Side-chain replacements in a nanobody against bacterial single-stranded DNA-binding protein

The target is bacterial single-stranded DNA-binding protein: MGFFNKVVLLGNCTRNPEVRYVPGRDLAVAKFGLAVNRKQKDKEETMFIDIVAFGKLGEICGEYLTKGSPVLVEGRLSQNVWEQEGQKRSKHEVIAENIQLVSSRRDKGGDYSSGSDGGFSSGGSGSSDDFSEDDIPF

The starting nanobody, numbered sequentially like the target, is: EVKLVESGGGLVQPGGSLRLSCAASGSSETFRVSGWYRQTPGKQRDLVADINGADSTEYGDSVKGRFTISRDNTKNTVYLQMNSLKPEDTAVYYCYGLDLFFDFYWGQGTQVTVSS

All structures and changes in binding are computed predictions, unconfirmed by measurement.

The first mutant carries F101L in CDR3, where the binder's Phe101 rests against target Trp82. Predicted affinity is about the same, and the starting design remains the parent. The mutant cannot be placed reliably on the target, so the leucine's contacts are unknown.

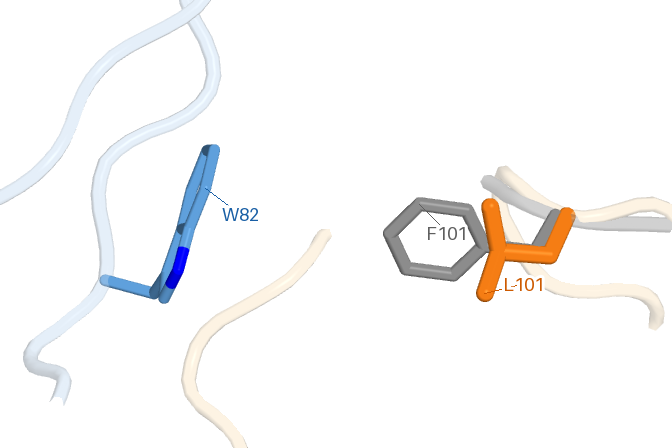
F101L beside target Trp82, with the old side chain gray, the new one orange and the target blue. Dashes in these pictures mark polar contacts in a single prediction; only those that persist from model to model count as bonds in the text.

R32K alters a CDR1 arginine that touches target Val29 and Phe54, forms a salt bridge with Glu93 and lies near the like-charged Lys31. The mutant underperforms in silico. Its modelled pose is too uncertain to show why, but positive charge alone seems insufficient here.

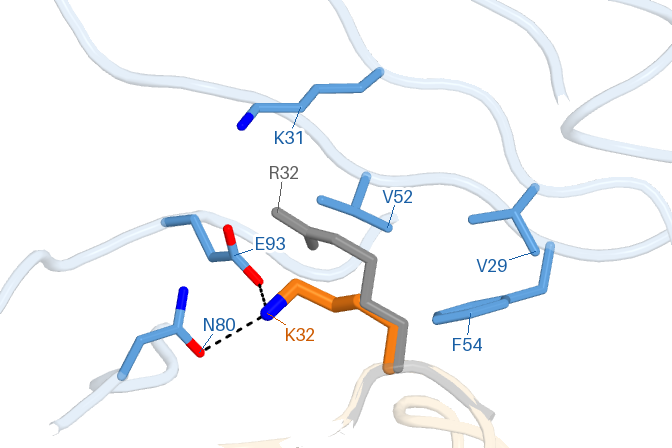
R32K with target Val29, Lys31, Phe54 and Glu93.

In CDR2, D50T replaces an aspartate that forms a salt bridge with target Arg25. Predicted affinity is higher, and this mutant becomes the parent. Thr50 only grazes target Val22 and Leu27, while binder Phe102 gains contact with target Val19 and binder Glu58 loses contact with target Arg25. A neutral side chain may suit these hydrophobic neighbors better than a charge that is costly to desolvate.

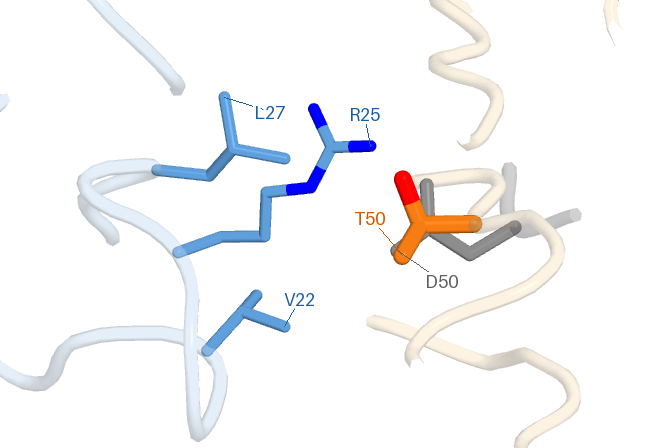
D50T with target Val22, Arg25 and Leu27.

G53Y adds a ring at CDR2 Gly53, whose backbone hydrogen-bonds to target Arg76. The mutant underperforms the parent by a wide margin in silico. No dependable pose emerges, though the site may need glycine's small size or backbone freedom.

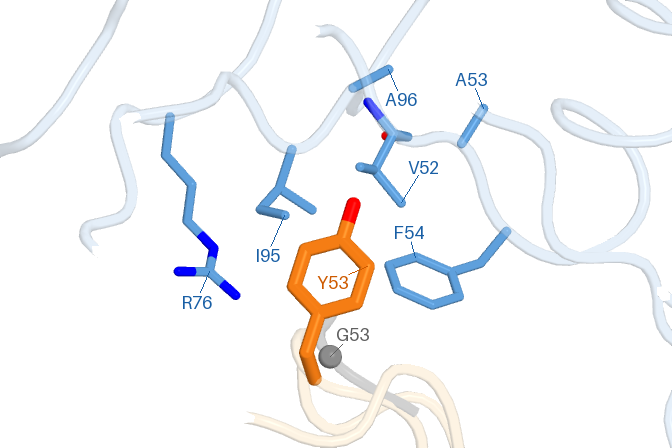
G53Y laid onto the parent's pose, near target Phe54, Arg76 and Ile95.

R32Y exchanges the arginine lying between target Val29, Phe54, Lys31 and Glu93 for tyrosine. Predicted affinity is much higher, and the replacement joins D50T in the parent. Tyr32 fits against all four residues and target Val52, with hydrogen bonds to Lys31 and Glu93. The backbone of binder Leu100 also gains a hydrogen bond to target Lys31. The ring probably covers the hydrophobic patch more fully and removes the repulsion from Lys31, while the hydroxyl still gives Glu93 a partner.

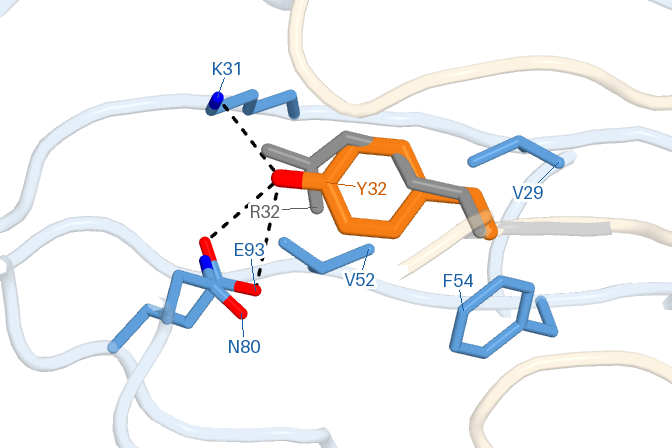
R32Y with target Val29, Lys31, Val52, Phe54 and Glu93.

D103E lengthens a CDR3 aspartate that has no lasting contact with the target. Predicted affinity hardly moves, and the parent is kept. Glu103 likewise finds no partner, and a new backbone hydrogen bond from binder Phe102 to target Arg20 brings no evident benefit.

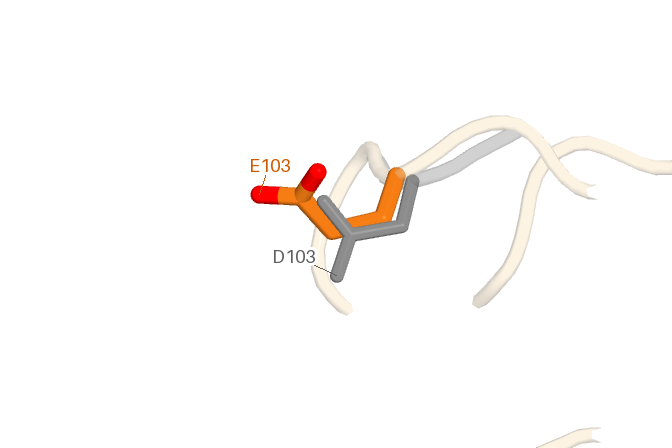
D103E, with no target residue near enough to draw.

G53F places phenylalanine at the glycine whose backbone bonds to target Arg76. The result is lower predicted affinity. Phe53 keeps that bond and meets target Phe54 and Ile95, and binder Phe102 gains a backbone bond to target Arg20. These contacts do not explain the loss, but both aromatic replacements may strain a loop suited to glycine.

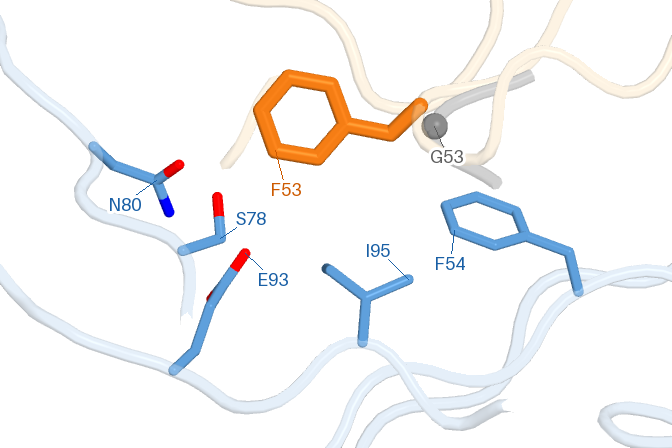
G53F with target Phe54 and Ile95.

T30R changes a CDR1 threonine in marginal contact with target Asn80. The mutant is level with the parent in silico and is not adopted. Arg30 merely skims target Ser78, Gln79 and Asn80, suggesting that its extra length buries little surface.

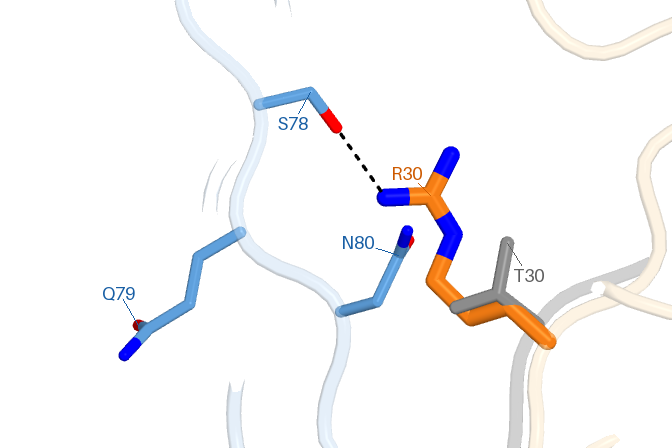
T30R with target Ser78, Gln79 and Asn80.

F102V shrinks a CDR3 residue that spreads across target Glu18, Val19, Arg20, Val29 and Lys31. Predicted affinity is far lower. Val102 retains only Arg20. Binder Glu58 trades target Leu27 for a salt bridge with Arg25, and binder Trp106 loses target Pro23. Valine is probably too short to span the two target strands as the ring does.

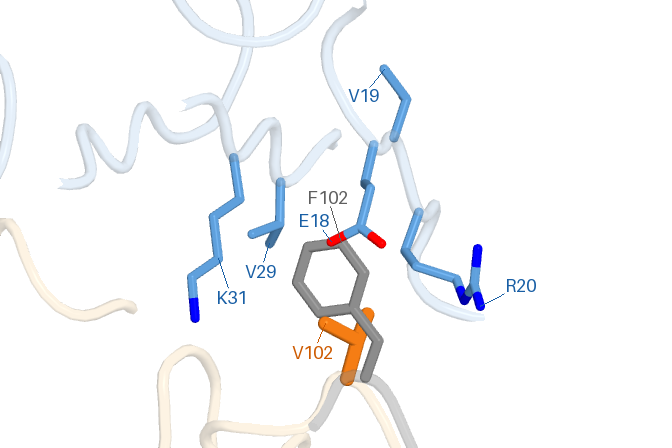
F102V with target Glu18, Val19, Arg20, Val29 and Lys31.

F104D puts an acid in place of a CDR3 phenylalanine that leans on target Pro23. The mutant outperforms the parent in silico and succeeds it, retaining D50T and R32Y. Asp104 lightly contacts target Arg20, and binder Phe102 gains a backbone hydrogen bond to that arginine, although binder Tyr32 loses its bond to target Lys31. Attraction between the acid and Arg20 may help, even without a salt bridge. The backbone bond is unlikely to be the whole reason, since it also appears with D103E and G53F.

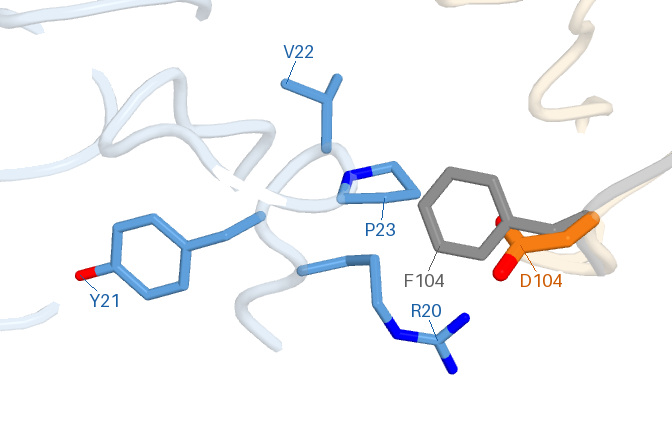
F104D with target Arg20, Tyr21, Val22 and Pro23.

Y32K replaces the tyrosine that covers target Val29, Lys31, Val52 and Phe54 and hydrogen-bonds to Glu93. Predicted affinity is lower than the new parent's. Lys32 touches target Phe54, bonds to Asn80 and forms a salt bridge with Glu93, but gives up the other contacts, and binder Tyr96 loses target Val22. The polar gains apparently do not repay the lost packing.

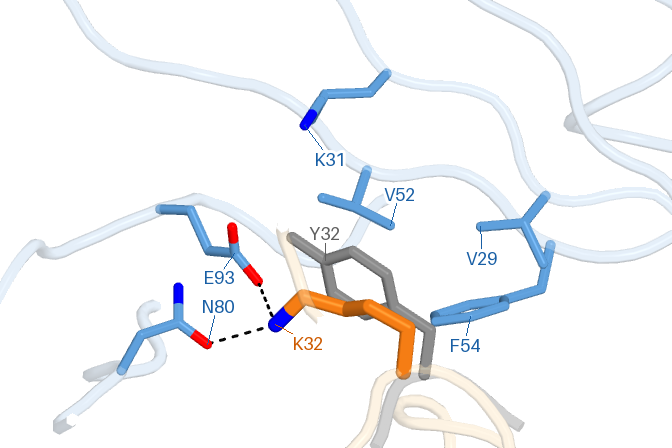
Y32K with target Val29, Phe54, Asn80 and Glu93.

S28P introduces proline at a CDR1 serine that brushes target Trp82. The two designs perform alike in silico, so the parent stands. Pro28 makes glancing contacts with target Val81, Trp82, Glu83 and Lys88, and binder Ser27 gains a hydrogen bond to target Glu83. Such peripheral contacts seem to add little.

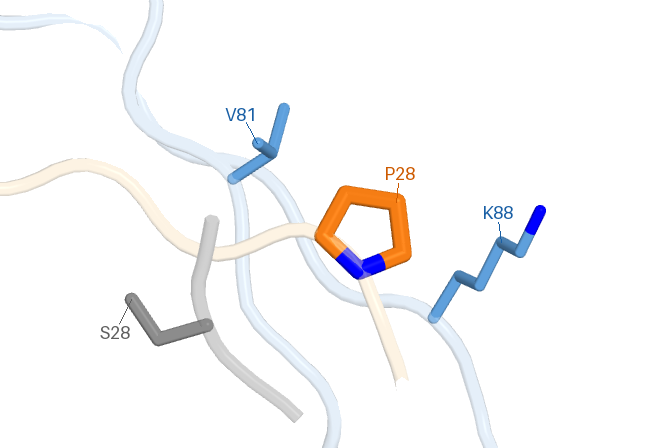
S28P near target Val81 and Lys88, with the parent laid onto the new pose.

T30P puts proline at the threonine that just reaches target Asn80. This mutant underperforms in silico. Pro30 sits more closely against Asn80, and binder Thr50 against target Leu27, so the contacts offer no explanation. Proline may restrict the CDR1 backbone unfavorably here.

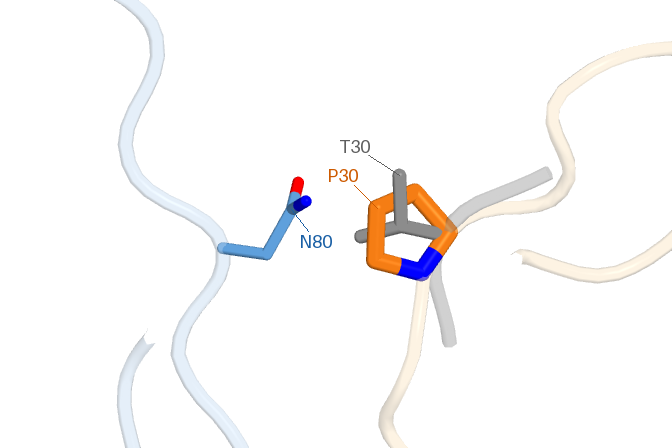
T30P beside target Asn80.

F102L substitutes leucine for the ring that spans target Glu18, Val19, Arg20, Val29 and Lys31. Predicted affinity is lower. Leu102 keeps Glu18 and Arg20, including the backbone bond, but loses the rest. Binder Tyr32 regains its bond to target Lys31 and binder Thr50 settles against target Leu27, yet these apparently cannot make up for the ring's reach.

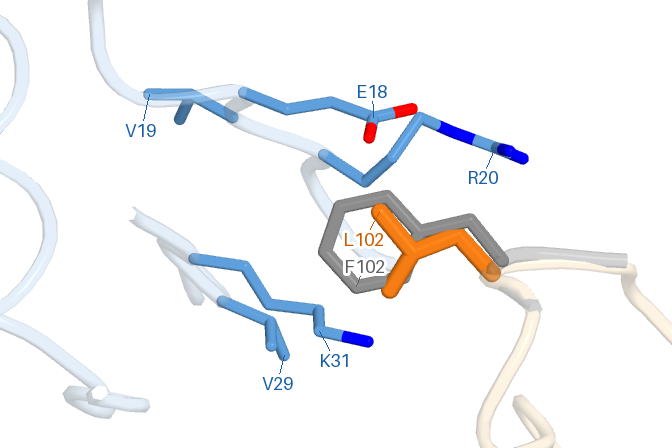
F102L with target Glu18, Val19, Arg20, Val29 and Lys31.

F102A trims the same phenylalanine, which bridges the target strands bearing Arg20 and Val29, to a methyl side chain. In silico the mutant underperforms severely. Only the backbone bond to Arg20 survives, which suggests that the side chain supplies most of this position's value.

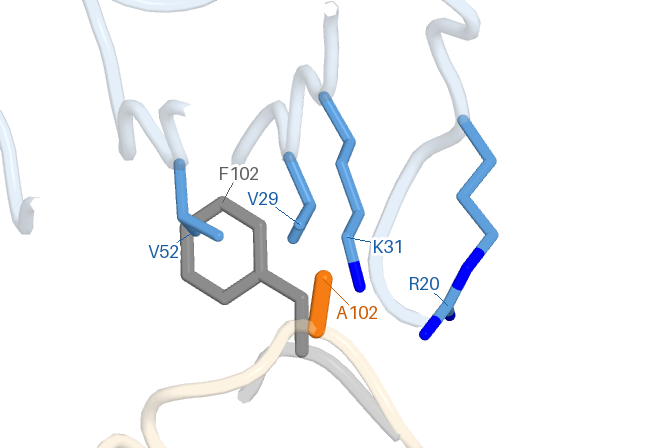
F102A near target Arg20, Val29, Lys31 and Val52, with the parent laid onto the new pose.

F102D brings a negative charge to the ring's site among target Glu18, Val19, Arg20, Val29 and Lys31. The mutant has lower predicted affinity than the parent. Asp102 keeps the backbone bond and forms a salt bridge with Lys31, but loses the packing and lies near the like-charged Glu18. Binder Thr50 gains contact with target Leu27. The salt bridge may explain why aspartate costs less than valine or alanine.

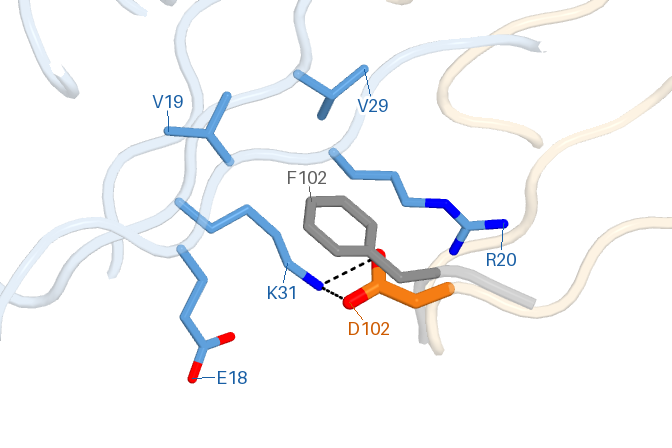
F102D with target Glu18, Arg20 and Lys31.

Y32M sets a flexible nonpolar chain in place of the tyrosine that contacts target Val29, Lys31, Val52, Phe54 and Glu93. It underperforms the parent in silico. Met32 retains all these neighbors except Glu93, whose hydrogen bond is lost. Taken with Y32K, this suggests that the site rewards hydrophobic coverage and a polar tip together.

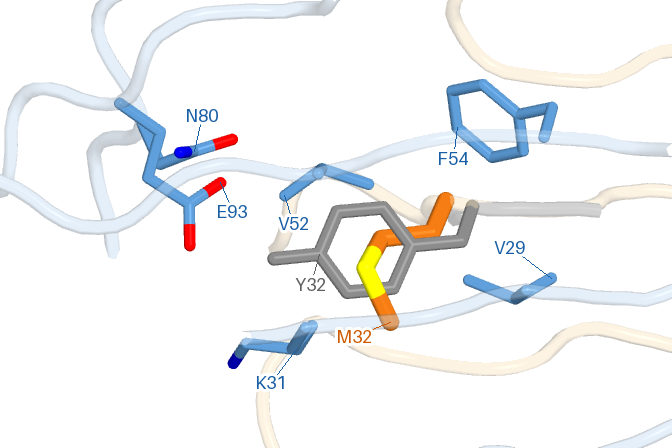
Y32M with target Val29, Lys31, Val52, Phe54 and Glu93.

The best design overall is R32Y/D50T/F104D, with a confidently modelled interface and far higher predicted affinity than the starting nanobody: EVKLVESGGGLVQPGGSLRLSCAASGSSETFYVSGWYRQTPGKQRDLVATINGADSTEYGDSVKGRFTISRDNTKNTVYLQMNSLKPEDTAVYYCYGLDLFFDDYWGQGTQVTVSS

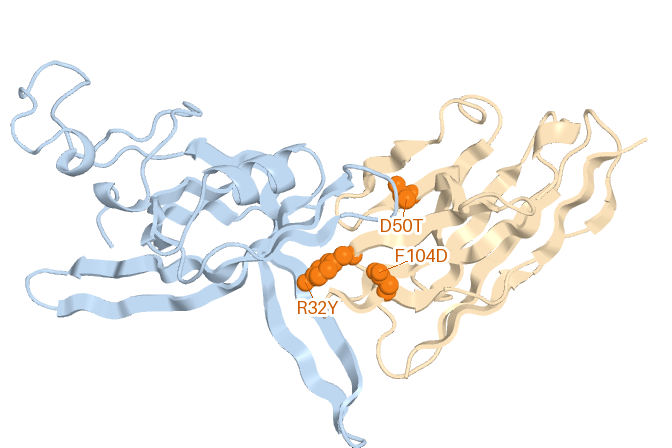
The final complex, with the target pale blue, the binder pale orange and the side chains changed by R32Y/D50T/F104D as orange spheres.

The predictions favor a binder with two aromatic anchors around target Val29 and Lys31. At binder position 32, tyrosine does best, covering target Val52 and Phe54 while hydrogen-bonding to Glu93. At position 102, phenylalanine does best, reaching across to target Glu18, Val19 and Arg20. Around these anchors, the models prefer neutral threonine to aspartate at binder position 50, aspartate to phenylalanine at 104, and glycine at 53, beside target Arg76.

The changes to avoid, by the same predictions, are smaller side chains at binder position 102, positive or purely nonpolar ones at 32, aromatic rings at 53 and proline at 30. Extra glancing contacts from CDR1 bring no clear benefit, and a salt bridge at either anchor does not match a well-fitted ring.